# Substitutions in a nanobody against a Betaproteobacteria ATP-binding protein

The target is an ATP-binding protein from Betaproteobacteria, possibly a single domain of it.

Target sequence: MKHLLKLSAAAIVAMALTACGTPDIKTSSADFIKVNNGILTSSYGKTIYTFDKDQAGSGKSECVSTCANNWPPVYVEPGIMLSGDFSSIARNDGQKQLTYKGKPLYFFVKDKNPGDKTGDNVNNVWHVVTP

Starting nanobody (VHH), numbered sequentially along the chain: EVQLVESGGGLVQPGGSLRLSCAASGFTFSNYAMSWVRQAPGKGLEWIGRIGVRGYTNYNPSLKSLVTISRDNSKNTLYLQMNSLRAEDTATYYCAKAPLFGIYRPGSLDGLDYWGQGTTVTVSS

Structure prediction before any mutation:
């Protein structure tokens, strides 16, 4: 019985990994992100933006509070395996925000229809993403 | 083909509780986030909340104290528990499937591509 838990110094952790039970869900960026007319969008056509105040790779979003009300983060469900240039950061509330090449990603609340890109160059700091 | 069938609606007294079910078929239920949405008579659609593939939930802040969303992947069923119901909770309640598990925007109906036909809840004394 205890022999099954003896896979390493963390063998109980390995059995706990089994007891934590749910494997990471394999996915592709093409399941939820598309390139439409040269820019990144959600698979349902909502334009995605970066913010120039965010430092790539810093692990932080500078768009908080009222900024995030106008530029909602692209949230990603925990436990989803991301690939290629996509990763995630934790926001202060514990929700995960999708990143591309280390930069946090956002929608824009004034984009009403698929294909809208009315947030591009707003205040010269918001930009569509050209992969 | 994707099918979502809501059930459990009906007449309930103010202050009462009700659990709605959404039976899912035609897709691998456990791989998709699911949402509940409602429409009161004469009103627009109101997002209630969502539940992710690992069971994480997000709720409309104005409804958070009244509702609980759960799922049973072994039964391909989504649930909405509602408590302390009020007359303003009278509505048709819909479940909806997101096409994009893995990313979301709380409070948005964007990307909800398959909807059930709805079940009607009437809260009346």
């Amino acid at each position: 019985m205890k022999h099954l838990l003896k896979l390493s110094a963390a063998a109980i952790v390995a059995m706990a990994l089994t007891a934590c039970g749910t494997p990471d869900i394999k996915t592709s960026s093409a399941d939820f992100i598309k390139v439409n007319n040269g820019i990144l969008t959600s698979s349902y056509g909502k334009t995605i933006y970066t913010f120039d105040k965010d430092q790539a790779g810093s692990g932080k979003s500078e768009c908080v509070s009222t900024c995030a009300n106008n530029w909602p983060p692209v949230y990603v469900e925990p436990g989803i395996m991301l690939s290629g240039d996509f990763s995630s950061i934790a926001r202060n509330d514990g929700q995960k925000q999708l990143t591309y090449k280390g930069k946090p990603l956002y929608f824009f609340v004034k984009d009403k229809n698929p294909g809208d890109k009315t947030g591009d160059n707003v205040n010269n700091v918001w930009h569509v993403v050209t992969p | 083909e994707v099918q979502l069938v809501e059930s459990g609606g009906g007449l309930v007294q103010p202050g009462g509780s009700l659990r709605l079910s959404c039976a899912a078929s035609g897709f691998t239920f456990s791989n998709y986030a699911m949402s509940w949405v409602r429409q009161a008579p004469g009103k627009g659609l109101e997002w209630i909340g969502r539940i992710g593939v690992r069971g994480y939930t997000n709720y409309n802040p104005s409804l958070k104290s009244l509702v609980t969303i759960s799922r049973d992947n072994s039964k391909n069923t989504l649930y909405l528990q509602m408590n302390s119901l009020r007359a303003e909770d009278t509505a048709t309640y819909y479940c909806a499937k997101a096409p994009l598990f893995g990313i979301y925007r709380p409070g948005s109906l964007d990307g909800l591509d398959y909807w059930g036909q709805g079940t009607t809840v009437t809260v009346s004394s």

All structures and outcomes here are computed predictions rather than measurements, and real binding may differ.

## R54G

Binder R54, in CDR2, forms a salt bridge with target D24, rests against T22 and G79, and makes backbone-mediated hydrogen bonds with T22 and E77. For the R54G variant, predicted affinity falls relative to the running best, which remains the starting design.

The variant has no reliable bound position. Glycine removes the whole side chain and loosens the backbone, and either effect could be responsible.

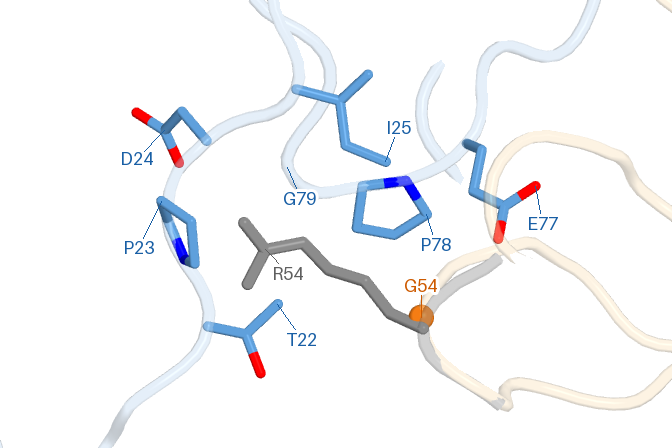
R54G overlaid on the earlier pose near target T22, D24 and E77, with the old side chain gray, the new residue orange and target residues blue. Here and below, any dashes link polar atoms that lie close in one sampled model; the description keeps to bonds found in a majority of the models.

## I103L/Y104R

In CDR3, binder I103 lies against target F32, V74 and V76. Its neighbour Y104 pairs backbones with target Y75, contacts Y75 and V76, and hydrogen-bonds to Q95. The I103L/Y104R variant shows poorer predicted binding and is dropped.

Its placement is too uncertain to assign contacts. Altered branching and a charge in place of a ring may suit this largely nonpolar stretch poorly, but their effects cannot be separated.

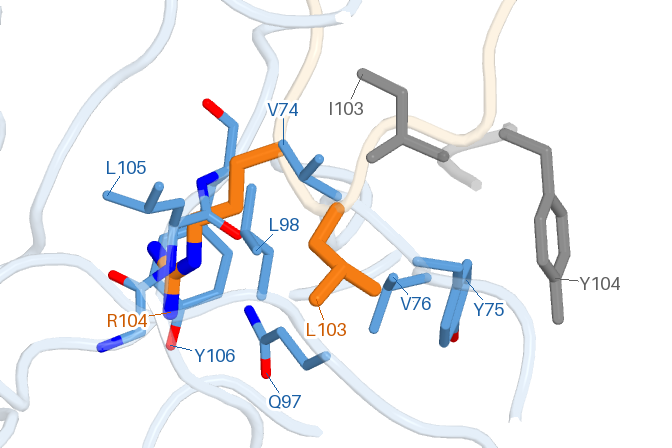
I103L/Y104R overlaid on the earlier pose, with target V74, Y75 and V76.

## D110Y

Binder D110, in CDR3, sits against target Y44 and forms a salt bridge with K46. With D110Y, modelled binding worsens, so aspartate stays.

No dependable complex emerges. Tyrosine cannot pair its charge with lysine as aspartate does, being neutral, and its ring may be hard to accommodate beside target Y44.

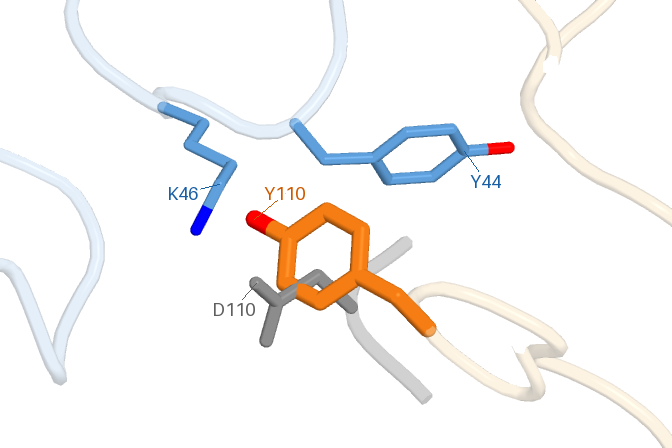
D110Y beside target Y44 and K46.

## R54Q

Glutamine replaces binder R54, the arginine that pairs with target D24 and contacts T22, E77 and G79. For R54Q, expected binding to the target is lower, and the running best is unchanged.

The new contacts cannot be read with confidence. Glutamine is fairly long and can donate hydrogen bonds, which suggests that polarity alone does not replace arginine's charge or reach.

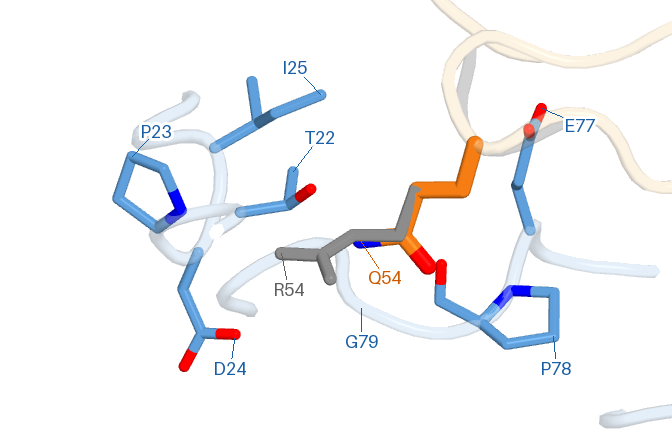
R54Q superimposed on the earlier pose near target T22, D24 and G79.

## R54A

R54A trims the same binder arginine, beside target T22 and D24, to a methyl group. Predicted affinity falls relative to the running best, and R54 is retained.

Again the binding geometry is unresolved. Alanine lacks glycine's unusual flexibility, so the simplest reading of glycine, glutamine and alanine together is that the long, positive side chain itself matters.

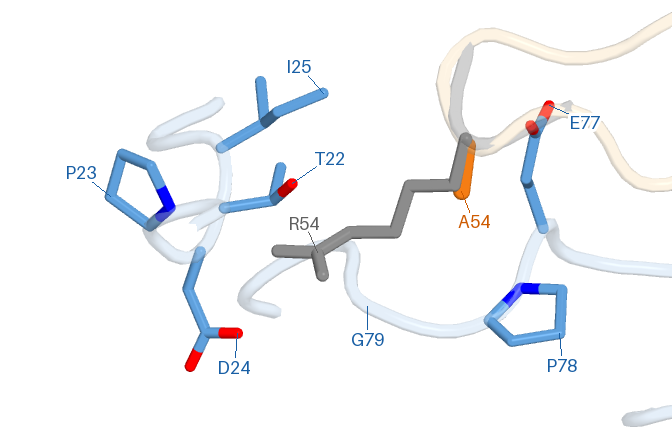
R54A on the earlier pose, with target T22, D24 and E77.

## L100F/Y104L

Binder L100, in CDR3, contacts target F32, S43 and Y44, while binder Y104 lies along target Y75 and V76 and hydrogen-bonds to Q95. The L100F/Y104L variant shows poorer computed binding and is set aside.

The prediction does not settle on a bound arrangement. Both pairs that remove Y104 fare worse, hinting that its ring or hydroxyl is useful, although phenylalanine could also crowd position 100.

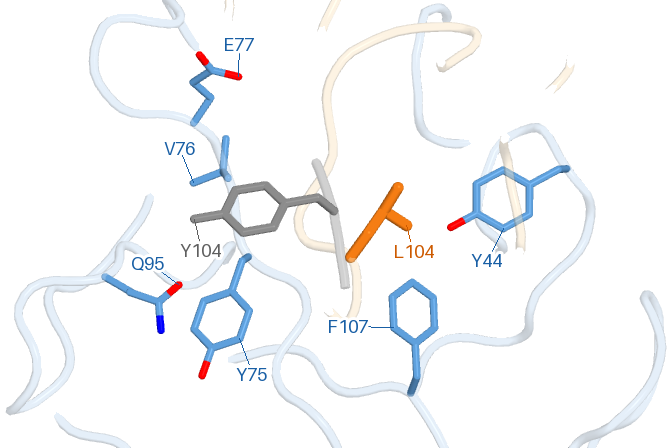
Y104L overlaid on the earlier pose near target Y75, V76 and Q95.

## F101R

The ring of binder F101, in CDR3, rests on target I25 and T27. With F101R, predicted binding improves, and this variant becomes the running best.

R101 only grazes target I25, T27 and F32. Binder V53 and R54 also lose their backbone hydrogen bonds to target E77, and binder L100 loses contact with target S43. The contacts do not explain the gain.

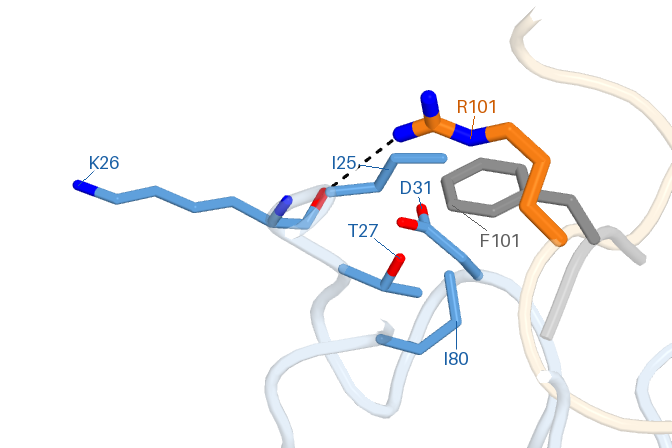
F101R with target I25, T27 and D31.

## Y56L

Binder Y56, in CDR2, leans on target P78. For Y56L, modelled binding to the target is higher, and the substitution is carried forward with F101R.

L56 makes only a glancing contact with target Q95, so no new interaction accounts for the result. A smaller side chain may let the surrounding loop settle more comfortably.

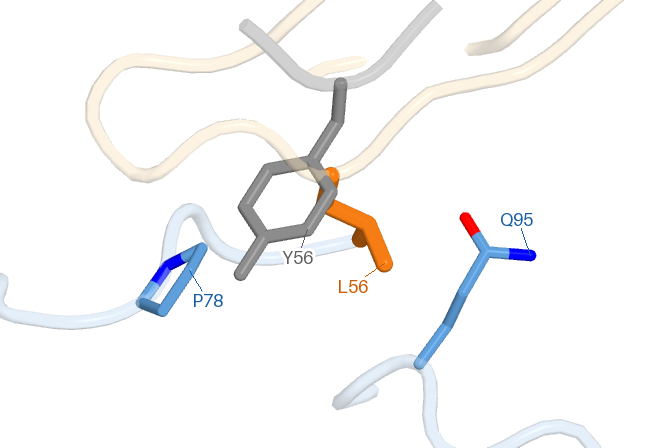
Y56L near target P78 and Q95.

## R50K/G52P

In CDR2, binder R50 forms a salt bridge with target E77, which binder G52 just brushes. For the R50K/G52P variant, predicted affinity falls sharply relative to the running best. Neither substitution is kept.

The nanobody cannot be placed reliably. Lysine keeps the charge but has less reach and a different hydrogen-bonding geometry, while proline restricts a backbone that glycine leaves free. Either could disturb the fit around target E77.

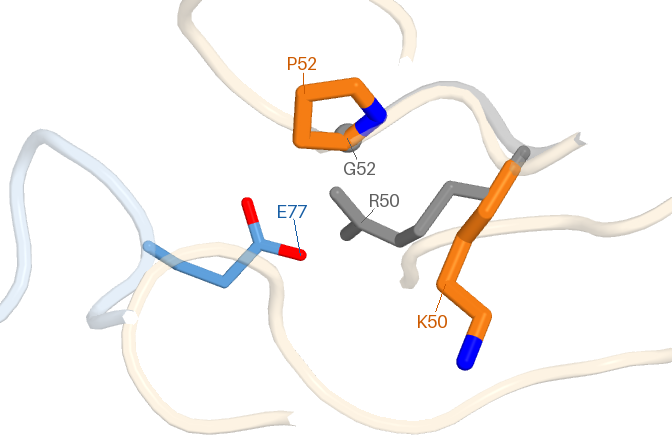
R50K/G52P superimposed on the earlier pose beside target E77.

## G102W

Binder G102, in CDR3, shares a backbone-to-backbone hydrogen bond with target E77. The G102W variant shows much poorer predicted binding and is discarded.

There is no trustworthy bound structure. Backbone pairing brings the chains close together, probably leaving too little room for an indole ring.

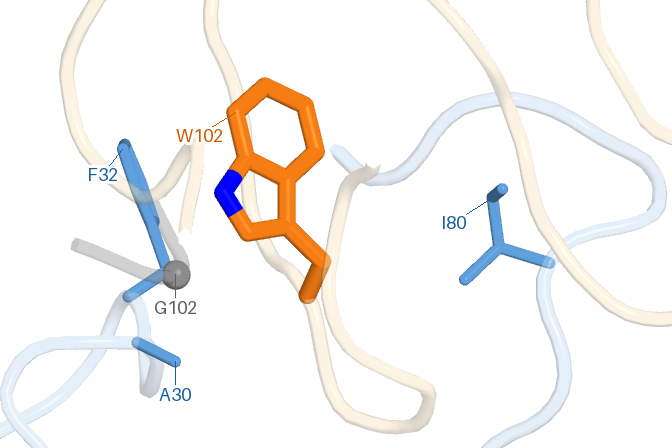
G102W with target A30, F32 and I80.

## G102R

G102R puts a flexible, charged side chain on the same binder residue that pairs with the backbone of target E77. Modelled binding worsens greatly, and glycine stays.

This variant's position on the target is also uncertain. Since tryptophan and arginine differ so much chemically, the likely common problem is bulk, or the loss of a backbone conformation that glycine adopts easily.

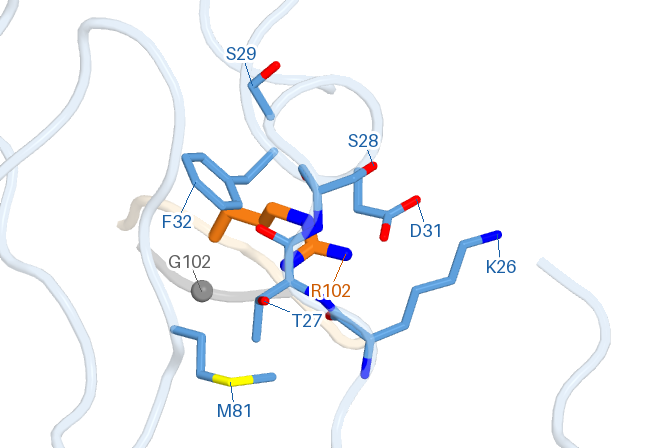
G102R on the earlier pose near target T27, D31 and F32.

## V53L

In the running best, binder V53 in CDR2 is only in marginal contact with target E77 and P78. For V53L, computed binding to the target is higher. It joins Y56L and F101R in the running best.

L53 now sits against target I25 and E77. Leucine reaches one carbon farther than valine, plausibly closing a gap and bringing nonpolar surface onto the target's isoleucine.

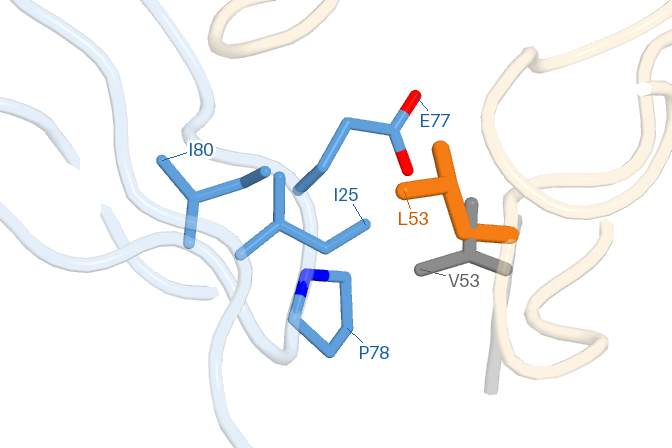
V53L among target I25, E77, P78 and I80.

## N58H

Binder N58, in CDR2, hydrogen-bonds to target Q95. For the N58H variant, expected affinity falls far below that of the running best, so asparagine is retained.

H58 still hydrogen-bonds to target Q95, which leaves the large loss unexplained by the contacts. The ring may fit less well than the smaller amide even while keeping the same partner.

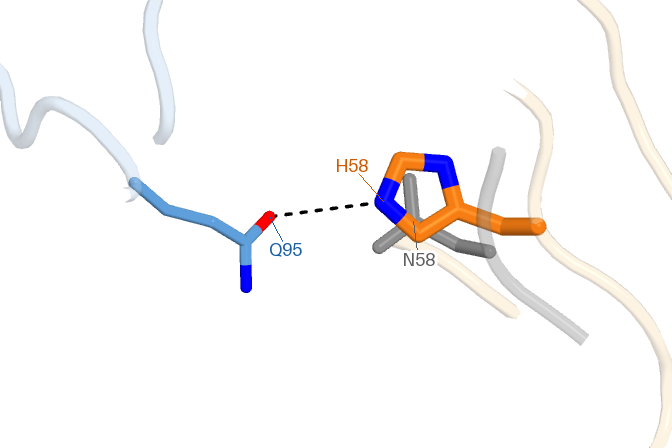
N58H beside target Q95.

## G102Q/R105N

Binder G102 pairs with the backbone of target E77. Farther along CDR3, R105 contacts target P72 and F107, close to the like charge of K46. The G102Q/R105N variant shows far poorer predicted binding and is not kept.

No well-defined complex results. The loss matches the other replacements of G102, making glutamine the natural suspect, but a contribution from R105N cannot be excluded.

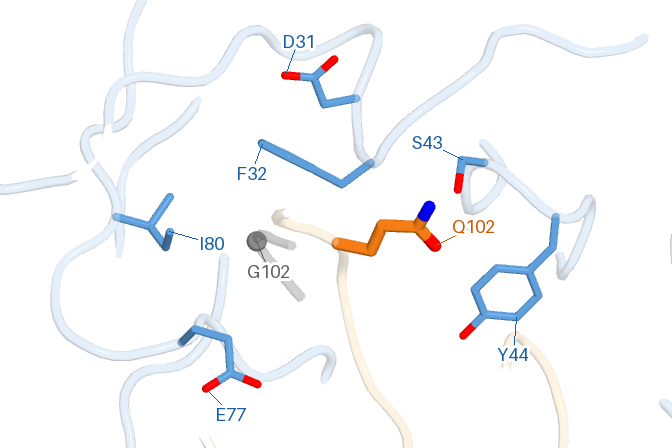
G102Q overlaid on the earlier pose, with target F32, E77 and I80.

## R105L/S108D

Binder R105 lies on target P72 and F107 near the positive K46, while binder S108, also in CDR3, has no consistent target contact. With R105L/S108D, modelled binding improves, and both substitutions enter the running best.

L105 nestles against target K46, P72 and F107, and D108 both touches and hydrogen-bonds to target Y44. Binder D110 loses its salt bridge with target K46. Leucine probably relieves charge repulsion while preserving nonpolar packing, and aspartate adds a polar anchor, but neither can be credited alone.

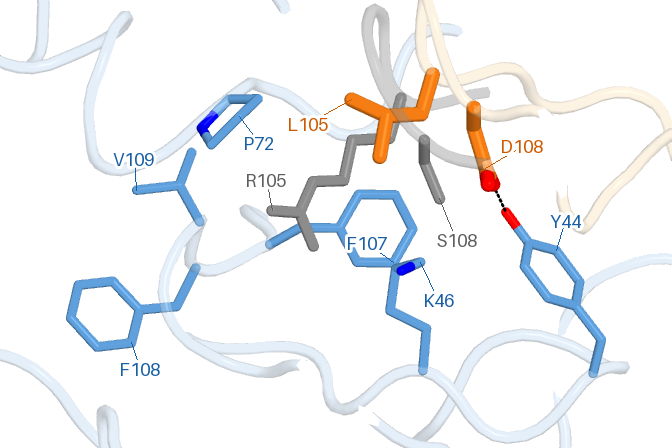
R105L/S108D with target Y44, K46, P72 and F107.

## P106E

Binder P106, in CDR3, rests against target Y75. For P106E, predicted binding to the target is much lower, and proline stays.

The variant's contacts are indeterminate. Proline stiffens a loop and often sits well against aromatic rings, so a flexible, charged glutamate may sacrifice both loop shape and packing.

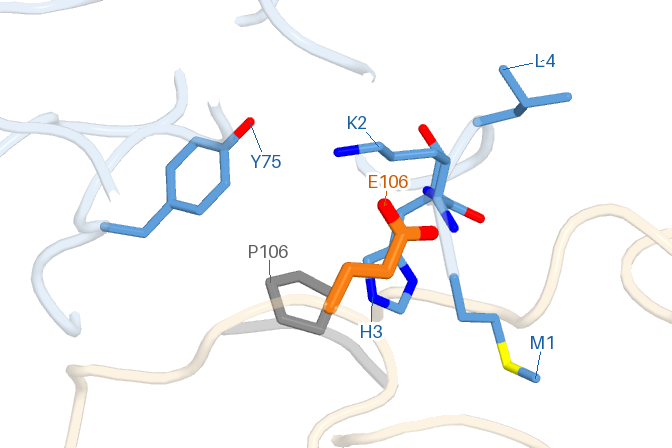
P106E superimposed on the earlier pose, with target Y75 and M1 to L4.

## N31R

Binder N31, in CDR1, contacts target I25. For the N31R variant, predicted affinity stays about level with the running best, which keeps asparagine.

R31 also lies against target I25. Its aliphatic stem may provide equivalent packing, while its charge gains no evident partner.

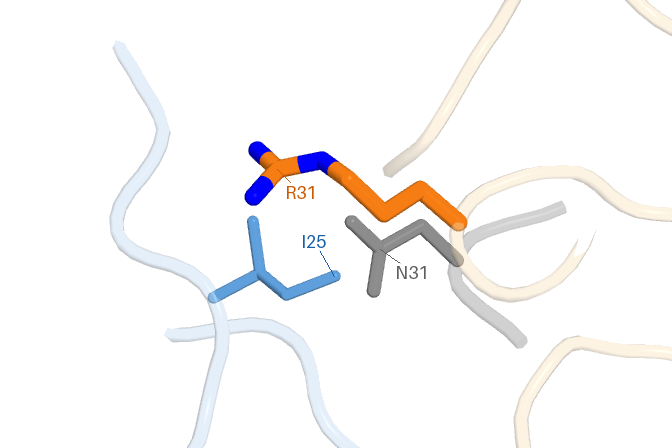
N31R beside target I25.

## N31F

N31F places an aromatic ring at the same binder position, where asparagine touches target I25. The variant shows poorer computed binding and is dropped.

F31 keeps the contact with target I25, but binder R54 no longer rests on target G79. A rigid ring may nudge the neighbouring CDR2 in a way that flexible arginine avoids.

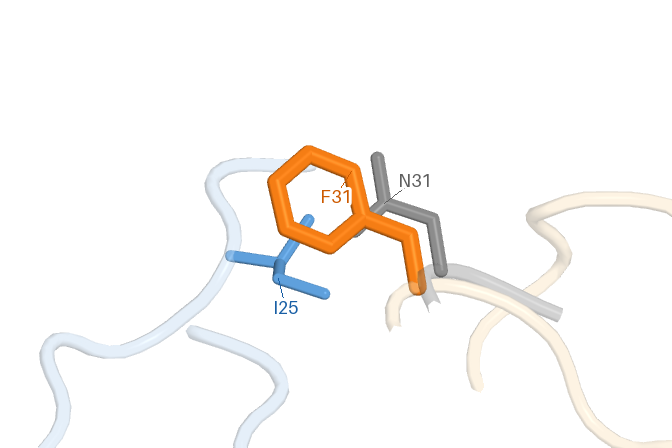
N31F beside target I25.

## The final design: V53L/Y56L/F101R/R105L/S108D

The overall best design carries these five substitutions. It is predicted to bind far better than the starting nanobody, and its interface is modelled with confidence.

Final sequence: EVQLVESGGGLVQPGGSLRLSCAASGFTFSNYAMSWVRQAPGKGLEWIGRIGLRGLTNYNPSLKSLVTISRDNSKNTLYLQMNSLRAEDTATYYCAKAPLRGIYLPGDLDGLDYWGQGTTVTVSS

Some contacts differ from those in earlier structures. Binder L56 now lies on target P78, R101 on target Y44, and L100 on target I25. Binder R54 contacts target T22, P78 and G79 and hydrogen-bonds to the backbone of P23, without its initial salt bridge to D24.

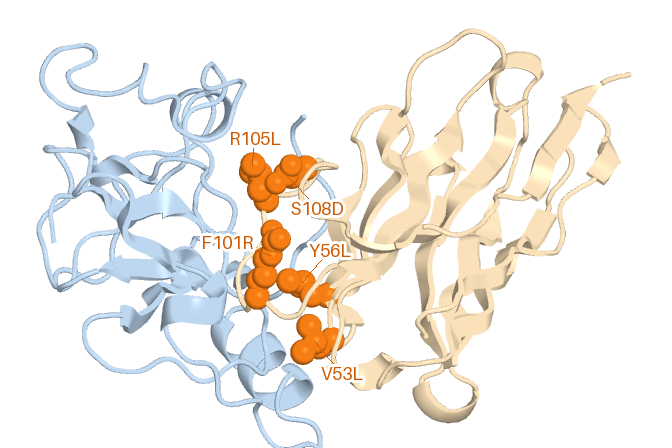
The whole final complex, with the target pale blue, the binder pale orange and the side chains that differ from the start as orange spheres.

## What this target wants from a binder

The predictions favor a CDR3 that pairs backbones with the target, through binder G102 to target E77 and binder Y104 to target Y75. Position 102 appears to need glycine. Around it, the favored design has nonpolar or aromatic side chains: I103 on target F32 and V74, Y104 along target Y75 to E77, and P106 on target Y75. Leucine at 105, beside target K46, is favored together with aspartate at 108, facing target Y44. The evidence for positions 100, 103, 104, 105 and 108 comes only from paired substitutions.

In CDR2, the predictions favor leucine at 53 reaching target I25, arginine at 54, and asparagine at 58 facing target Q95. Binder R50 keeps its salt bridge with target E77, though it is never changed alone. Leucine at 56 and arginine at 101 are preferred to the original aromatics, for reasons the contacts leave unclear.

On the binder, the predictions argue most strongly against adding a sizeable side chain at 102, glutamate at 106, histidine at 58, and the R50K/G52P pair. They also disfavor shorter, neutral residues at 54, tyrosine at 110 and phenylalanine at 31.